# Tuning an antibody against CowN, swap by swap

A phenylalanine sits on a helix of CowN with a glutamate on either side of it in the sequence, an oily ring amid charged neighbours. It is the landmark of the site studied here. CowN is an N₂-fixation sustaining protein, in this case from Campylobacterales, and the binder is an antibody Fv, a pair of heavy and light variable domains.

Target sequence: MSSIFINKGVEMMESEKSGGMDRYVTFERIDCFKNAHEVVSNALRVLEANPEMKNPFWEKFCSKIPDSFYSYTPQEDLLYLVCANVFYLEELFDEAEDEEGQAIMSRCEFECC

Starting design: VH: QVQLVQSGAEVRKPGASVKVSCKASGDTSSDDAISWVRQAPGQGLEWMGSISPDSGRIAYAQKFQGRVTITADESTSTAYMELSSLRSEDTAIYYCARLKLSRIAFDSWGKGTLVTVSS VL: DIQMTQSPSTLSASIGDRVTITCRASEGIRKRLAWYQQKPGKAPKLLIYKTSKLHSGAPSRFSGSGSGTDFTLTISSLQPDDFATYYCQQSGSPSYTFGGGTKLEIK

Structure prediction before any mutation:
Amino acid sequence: MSSIFINKGVEMMESEKSGGMDRYVTFERIDCFKNAHEVVSNALRVLEANPEMKNPFWEKFCSKIPDSFYSYTPQEDLLYLVCANVFYLEELFDEAEDEEGQAIMSRCEFECC
Amino acid sequence: QVQLVQSGAEVRKPGASVKVSCKASGDTSSDDAISWVRQAPGQGLEWMGSISPDSGRIAYAQKFQGRVTITADESTSTAYMELSSLRSEDTAIYYCARLKLSRIAFDSWGKGTLVTVSS
Amino acid sequence: DIQMTQSPSTLSASIGDRVTITCRASEGIRKRLAWYQQKPGKAPKLLIYKTSKLHSGAPSRFSGSGSGTDFTLTISSLQPDDFATYYCQQSGSPSYTFGGGTKLEIK
């Protein structure tokens, strides 16, 4: 029964372990576009589920989401957007009590910003 | 929900190294980091460094940079902290603790490992 | 590193008292402040994270407040189990630091 979970977990863990070493990155690959994409994906989900949290700031934020997000084409512009707005994104996830968003925002900030 | 089991007490002479282990079991998450915090007798708490098992990212406190090495073995769910060039001032209880990234706080702690450095 | 100044270093109080412990950061940390309780011979226990969020299993008589640089931990009615040392910890930067501790003793 657990073969699907076992194979998926092992396959994902093994592929993510390759890479070089430095002071901040050892034993593992950091994918900052993926991290930033997950932050923005979770932010949009929270805003959709909580329309009362929308305001002029979040409208402007959404207007700045680059084409790289929608096409899933790795570019630095998405990470720049996230890193420039760490405080607002953290507050969004905290107010919504969204644990997944809280965790990915912290990971993105610590690994990529 | 996570349990952190640490290796036993160690005695070392100045100039030696010590390696302490921390095995995690229970409800673990790839977004959490295993951290090392020490406490000298009668003193406060000092964060030494952390390792994120998923990304492999390691961070060290500046005070310990160059003397501390943190590693992890995902196959055994065990993290290690090695402190080199020991001095008597390194006598302390060394805790491992889980940094819960959604909380940005140490929400689970091992029982601590006493390391005594004496001549 | 961000320095955390905790006061008082020692506090004497009686059962039933309202107790307040303060912590000041050397620079703004927004709400990234946690509080821990430690009893002799034991590991610290998390009480509060992100300034005011009560950790699961922590008694509701503990509350936290503050923002920026000034933070407080309050025990609304002191119980015998509350005599311990308390530490604040900042995560406003990835180089985490703790306050010097406040030892809460029986008056």

All structures and outcomes here are computed from models of the interface, not measured. Numbering runs sequentially along each chain and follows no antibody scheme. Binder residues are labelled heavy or light, and the rest belong to the target.

At the start, heavy I104 and light P94 rest against that phenylalanine, F110, while light R30 lies on a second ring, F87. Salt bridges join heavy D31 and heavy D54 to R107, heavy K100 to E99, light R32 to E90 and E109, and light K50 to D94. A script makes each candidate from the working design, the best so far, and only a candidate that ranks higher replaces it.

## Heavy R57→K

Heavy R57, in CDR-H2, lies against the target's E111. With lysine in its place, the candidate ranks lower.

The lysine touches F110 and E111, but the antibody shifts. Heavy K100 loses its salt bridge to E99, heavy S102 leaves A103, and heavy I104 leaves F110. Those losses may outweigh the local gain.

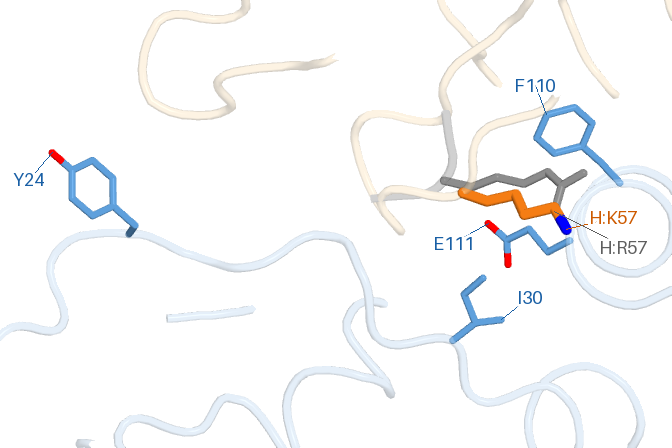
Heavy R57→K, with the old side chain in gray, the new one in orange, and target I30, F110 and E111 in blue. Throughout, dashed lines are the polar contacts of just the one model drawn; the text counts only contacts that most of the models share.

## Light R30→K

Light R30, in CDR-L1, leans on F87, and lysine preserves its positive charge. Predicted binding is far weaker.

The model cannot place this antibody reliably, so there are no new contacts to read. Arginine's flat tip can stack on aromatic rings, which may matter to this particular interface, but that is a guess.

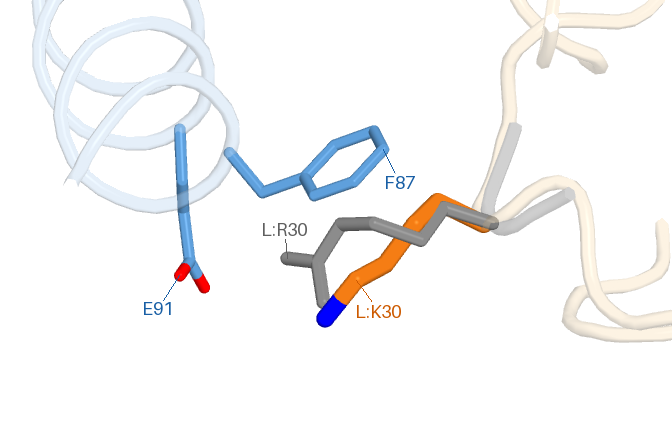
Light R30→K beside target F87 and E91.

## Heavy L101→V and heavy S102→R

In CDR-H3, heavy L101 makes a backbone hydrogen bond to S106, and heavy S102 nestles among E99, Q102 and A103. Swapping them for valine and arginine ranks far lower.

Again no dependable pose emerges. Valine shortens one side chain while arginine adds bulk next door, and either could be responsible.

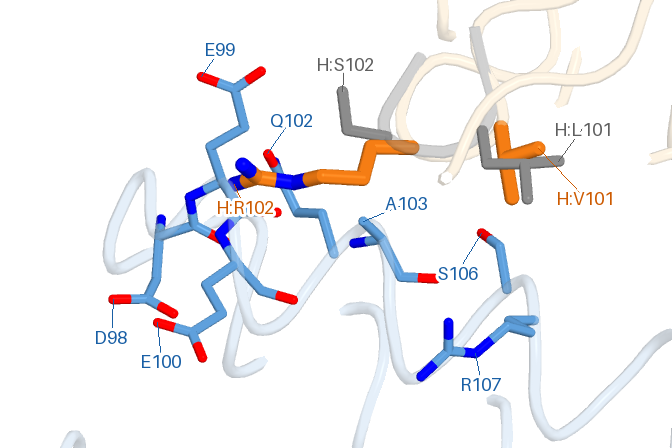
Heavy L101→V and heavy S102→R laid onto the earlier design's pose, near target E99, Q102, A103 and S106.

## Heavy I104→L

Heavy I104 contacts F110, and leucine has the same atoms with the branch moved outward. Predicted binding comes out weaker.

The leucine leaves the ring and only grazes E90 and S106. The shifted pose picks up contacts elsewhere, including heavy A59 on F110, but breaks the bridge from heavy K100 to E99. Side-chain shape seems to affect how this loop settles.

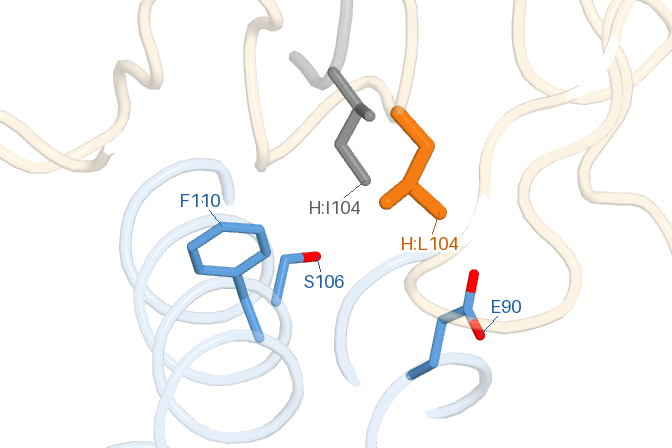
Heavy I104→L with target E90, S106 and F110.

## Heavy S52→I

Heavy S52, in CDR-H2, has no lasting contact with the target. An isoleucine here ranks higher, and the candidate becomes the working design.

The new side chain reaches R107, F110 and E111. As the pose adjusts, heavy S50 and heavy A59 meet F110, and heavy R57 reaches I30. Heavy I104 gives up F110, and heavy K100 gives up E99, so neither contact is indispensable. The likely benefit is hydrophobic: isoleucine can cover both the ring and the carbon stems of its charged neighbours.

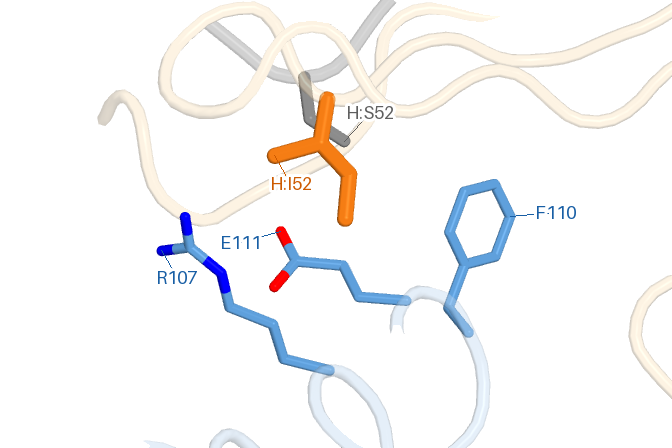
Heavy S52→I with target R107, F110 and E111.

## Heavy R57→K, alongside heavy I52

Heavy R57 now lies across I30, F110 and E111 and donates a hydrogen bond to the backbone of F110. With lysine, predicted binding is stronger, and the swap is kept.

Lysine holds the same neighbours without the hydrogen bond, so the contacts do not explain the gain. Perhaps its slimmer tip fits the rearranged interface. The identical swap hurt the starting design, which shows how much an outcome depends on its surroundings.

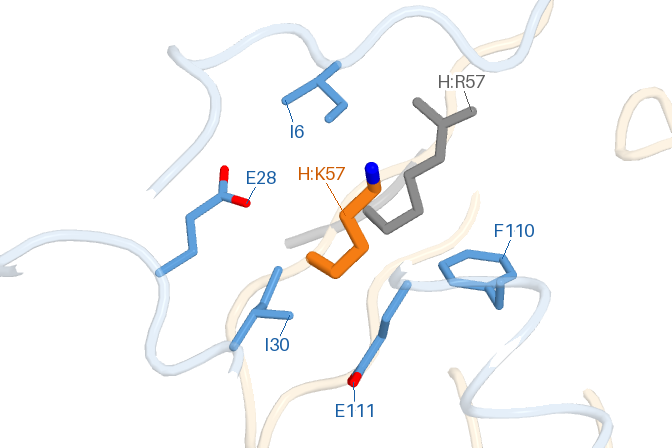
Heavy R57→K among target E28, I30, F110 and E111.

## Heavy P53→M

Heavy P53 uses its backbone to hydrogen-bond with R29, on a target loop. Methionine leaves the ranking about where it was, so proline stays.

The methionine finds no steady partner, and heavy D54 ends up near the like-charged E111. Neither change appears to cost much.

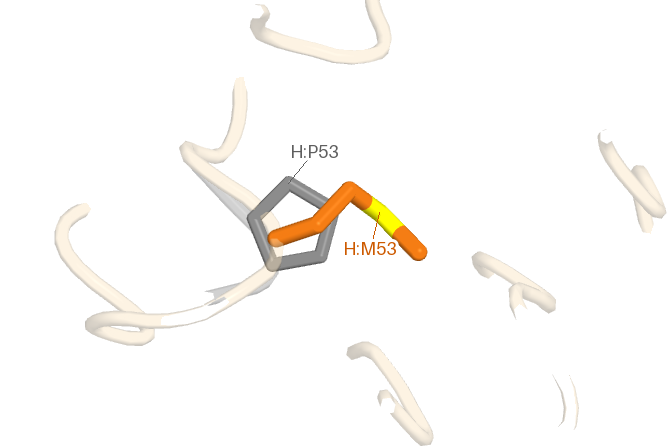
Heavy P53→M, with no target residue near enough to draw.

## Heavy D54→F and light P94→I

Heavy D54 forms a salt bridge with R107 and a backbone hydrogen bond with R29, while light P94 is by now out of steady contact. Changing them to phenylalanine and isoleucine leaves predicted binding essentially unchanged, and neither is kept.

The phenylalanine retains the backbone bond but cannot form the bridge. Light I94 reaches E109 and F110, and heavy I52 slips off R107 as the pose moves. Gains and losses may cancel.

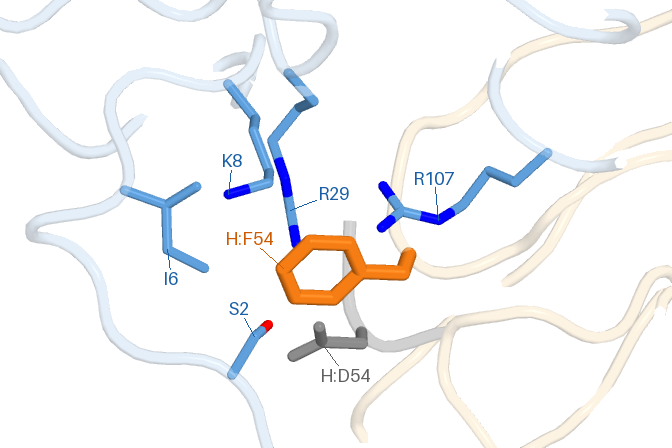
Heavy D54→F near target I6, K8, R29 and R107.

## Heavy S30→V and heavy S50→D

Heavy S30, in CDR-H1, brushes R107, and heavy S50 sits against F110. The candidate with valine and aspartate in these places ranks far lower.

The valine is as peripheral as the serine was, while the aspartate loses F110. The pose shifts, parting heavy I52 from R107 and breaking the hydrogen bond from heavy S102 to E99. A negative charge beside a ring flanked by glutamates is the likelier culprit, though neither swap is tested alone.

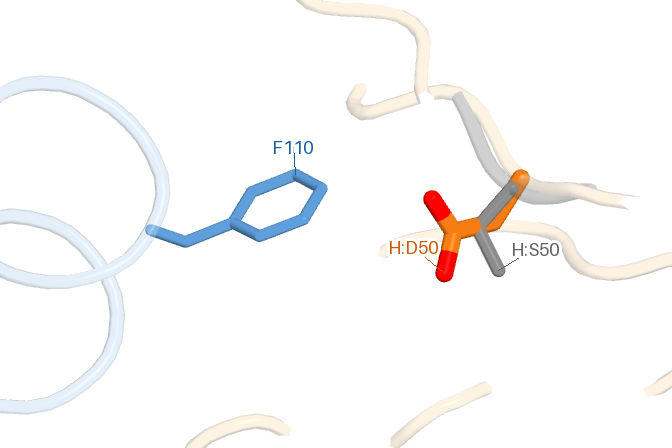
Heavy S50→D beside target F110, with the old binder laid onto the new pose.

## Light R30→K, alongside heavy I52 and heavy K57

Light R30 still rests on F87 when lysine is tried again. This candidate ranks about level with the working design, and arginine remains.

The lysine keeps the contact with F87, and heavy D31 settles against R107. A better-seated heavy chain may let the complex tolerate a swap that earlier left it without a reliable pose.

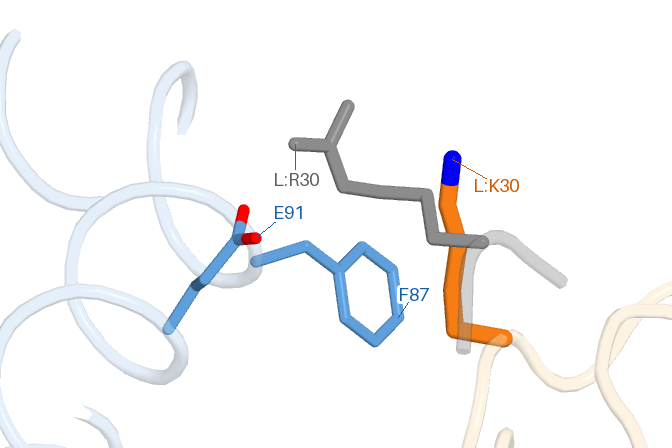
Light R30→K with target F87 and E91.

## Heavy L101→T

Besides its backbone bond to S106, heavy L101 now presses against S106 and R107. Putting the smaller, more polar threonine here makes predicted binding much weaker.

Threonine keeps those contacts and adds A103. Elsewhere, heavy S50 loses F110 while other residues gain contacts with S106 and R107. None of this readily accounts for so large a drop, though leucine's longer hydrocarbon chain may cover the helix more snugly.

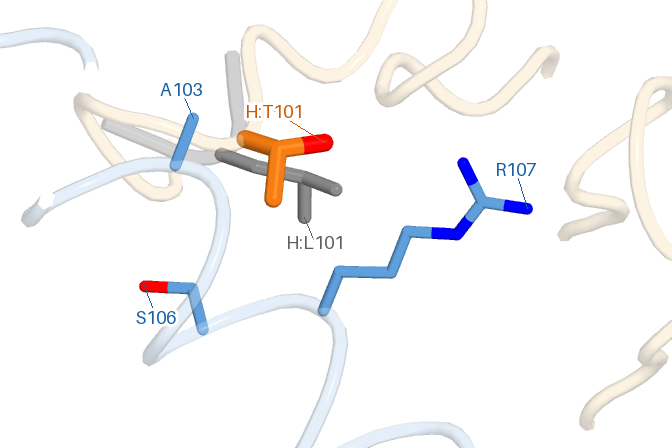
Heavy L101→T against target A103, S106 and R107.

## Heavy I52→V and heavy S102→N

Heavy I52 spans R107, F110 and E111, and heavy S102 hydrogen-bonds to E99 while touching Q102 and A103. With valine and asparagine, the candidate ranks much lower.

Valine reaches only F110, and asparagine loses E99. In the shifted pose, heavy S55 drops a backbone bond to R29, and heavy D54 approaches the negative E111. Both swaps remove plausible sources of grip, so the blame cannot be assigned to either.

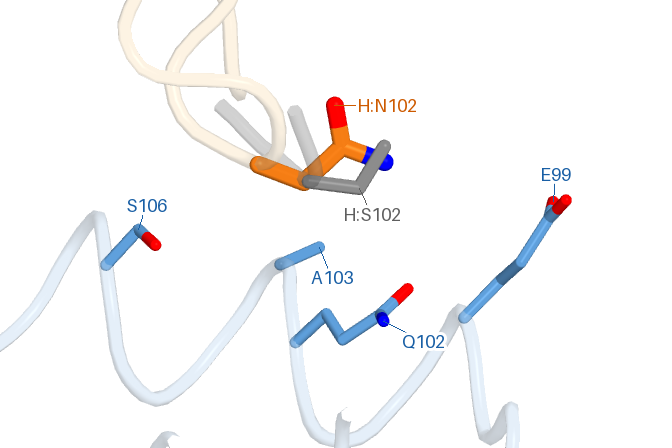
Heavy S102→N among target E99, Q102, A103 and S106.

## Heavy D54→S and light G92→I

Heavy D54 pairs with R107 and bonds to R29 through its backbone, while light G92, in CDR-L3, makes no steady contact. Serine and isoleucine together give stronger predicted binding, and both enter the working design.

The serine keeps the bond to R29 and trades the salt bridge for a hydrogen bond to R107, against which heavy D31 now also rests. Light I92 lands on F87. Covering that ring may help, as may removing an acid near E111, but the pair shares the credit.

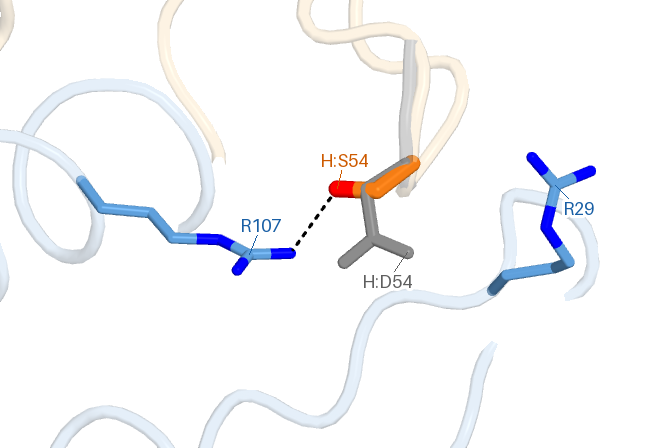
Heavy D54→S with target R29 and R107.

## Light Y96→V

Light Y96 only skims F110. Trimming it to valine makes little difference to predicted binding, and the tyrosine is retained.

Valine has no steady contact with the target, which suggests that the glancing touch contributes little.

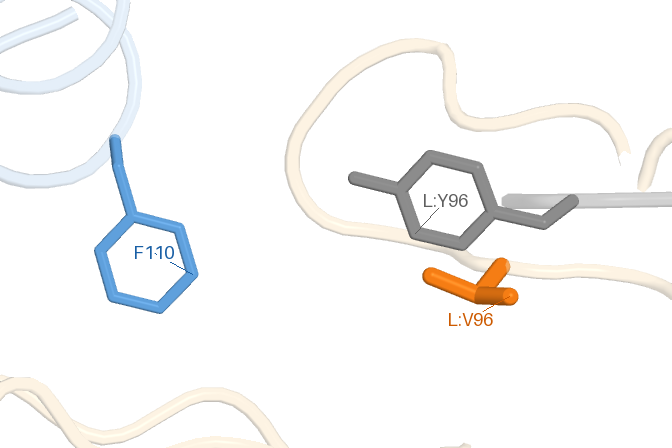
Light Y96→V near target F110.

## Heavy L101→V

Heavy L101, lying on S106 and R107 with its backbone bonded to S106, now becomes valine with no accompanying swap. The candidate ranks far lower.

Valine touches only A103, and the pose moves. R29 loses its backbone bonds from heavy P53 and heavy S54, along with a salt bridge from the framework residue heavy E74. Valine and threonine are both shorter than leucine and branch next to the backbone, so reach and shape probably matter here beyond simple oiliness.

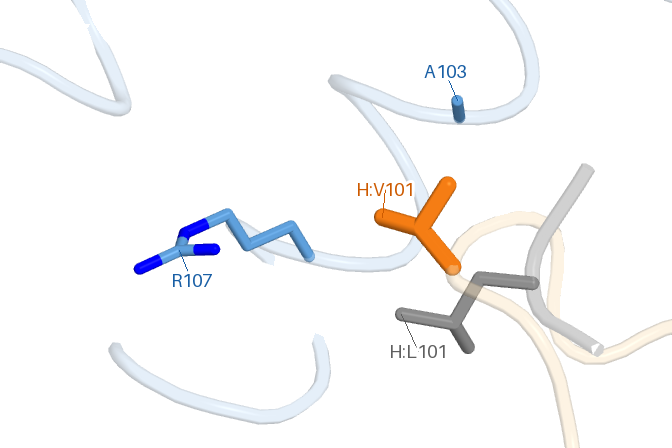
Heavy L101→V near target A103 and R107, with the old binder laid onto the new pose.

## Heavy P53→A and light R30→N

Heavy P53 has its backbone bond to R29, and light R30 lies on F87. With alanine and asparagine, the ranking holds roughly steady, so the working design stands.

Alanine makes only faint contact with R29, while asparagine still meets F87. At this stage, light position 30 does not seem to need a positive charge.

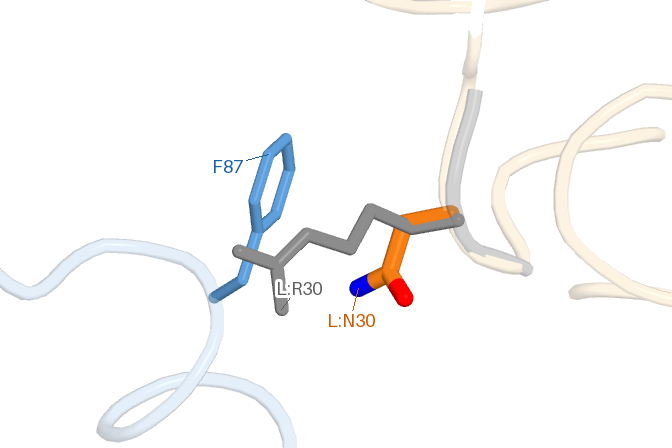
Light R30→N beside target F87, with the old binder laid onto the new pose.

## Heavy S54→L

Heavy S54 hydrogen-bonds to R107 and, through its backbone, to R29. Predicted binding with leucine is about the same, and serine stays.

Leucine loses both bonds and merely brushes R29. Exposed hydrogen bonds compete with water, which may be why these are so cheap to give up.

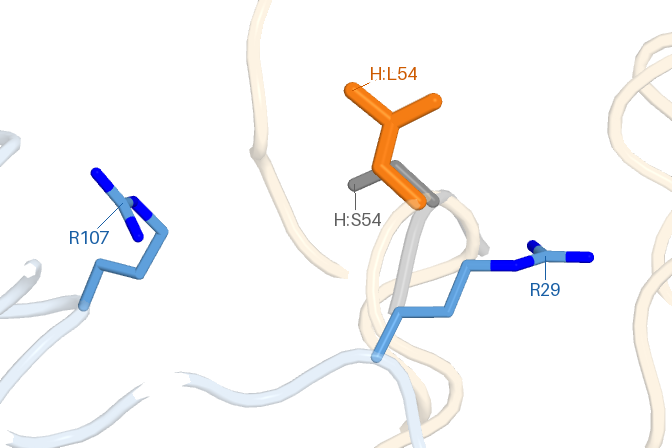
Heavy S54→L with target R29 and R107.

## Heavy I52→H and heavy L101→D

Heavy I52 covers F110 and E111, and heavy L101 holds S106 and R107. Replacing them with histidine and aspartate leaves predicted binding far weaker.

The antibody adopts a different pose, with histidine on R107 and F110 and aspartate hardly reaching A103, S106 or R107. Making both hydrophobic side chains polar probably undermines the hold on this helix, although their separate effects are unknown.

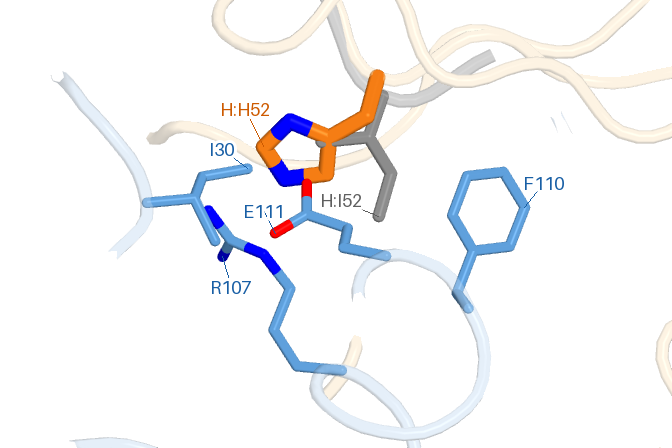
Heavy I52→H among target I30, R107, F110 and E111, with the old binder laid onto the new pose.

## The resulting design

The best design carries heavy S52→I, heavy D54→S, heavy R57→K and light G92→I. It ranks far higher than the start, and its interface is predicted with confidence, though real binding is untested.

Final sequence: VH: QVQLVQSGAEVRKPGASVKVSCKASGDTSSDDAISWVRQAPGQGLEWMGSIIPSSGKIAYAQKFQGRVTITADESTSTAYMELSSLRSEDTAIYYCARLKLSRIAFDSWGKGTLVTVSS VL: DIQMTQSPSTLSASIGDRVTITCRASEGIRKRLAWYQQKPGKAPKLLIYKTSKLHSGAPSRFSGSGSGTDFTLTISSLQPDDFATYYCQQSISPSYTFGGGTKLEIK

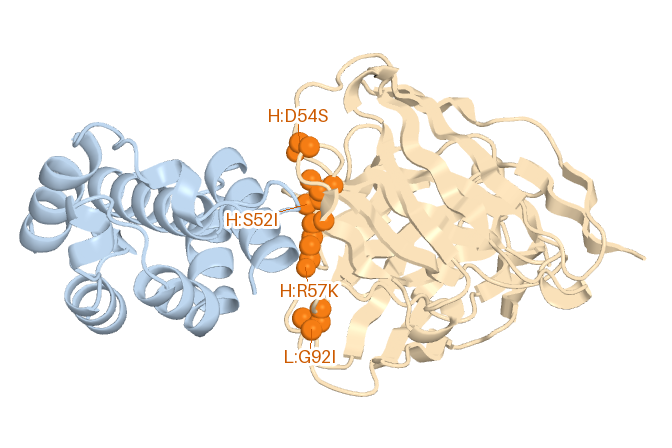
The whole final complex, with the target in pale blue, the binder in pale orange and the side chains that differ from the start as orange spheres.

## What CowN wants from a binder

The predictions favor hydrophobic cover along the helix from S106 to E111. Isoleucine at heavy 52 meets F110, flanked by the small, uncharged heavy S50 and heavy A59. Once that isoleucine is present, lysine is preferred to arginine at heavy 57. Heavy 101 is best left as leucine, since every candidate that replaces it ranks far lower.

On the light chain, the favored design covers F87 with isoleucine at position 92, a gain seen only together with serine at heavy 54. Polar contacts surround these patches: heavy D31 with R107, heavy E74 with R29, heavy S102 with E99, light R32 with E90 and E109, and light K50 with D94. The charged residues in that set are never swapped, so their individual worth is unknown. Heavy 53, heavy 54 and light 96 look tolerant, as does light 30 once CDR-H2 is remodelled.

Above all, the predictions argue against shorter or polar side chains at heavy 101. On the less certain evidence of paired swaps, they also discourage an acid at heavy 50, a smaller or polar residue at heavy 52, and extra bulk at heavy 102.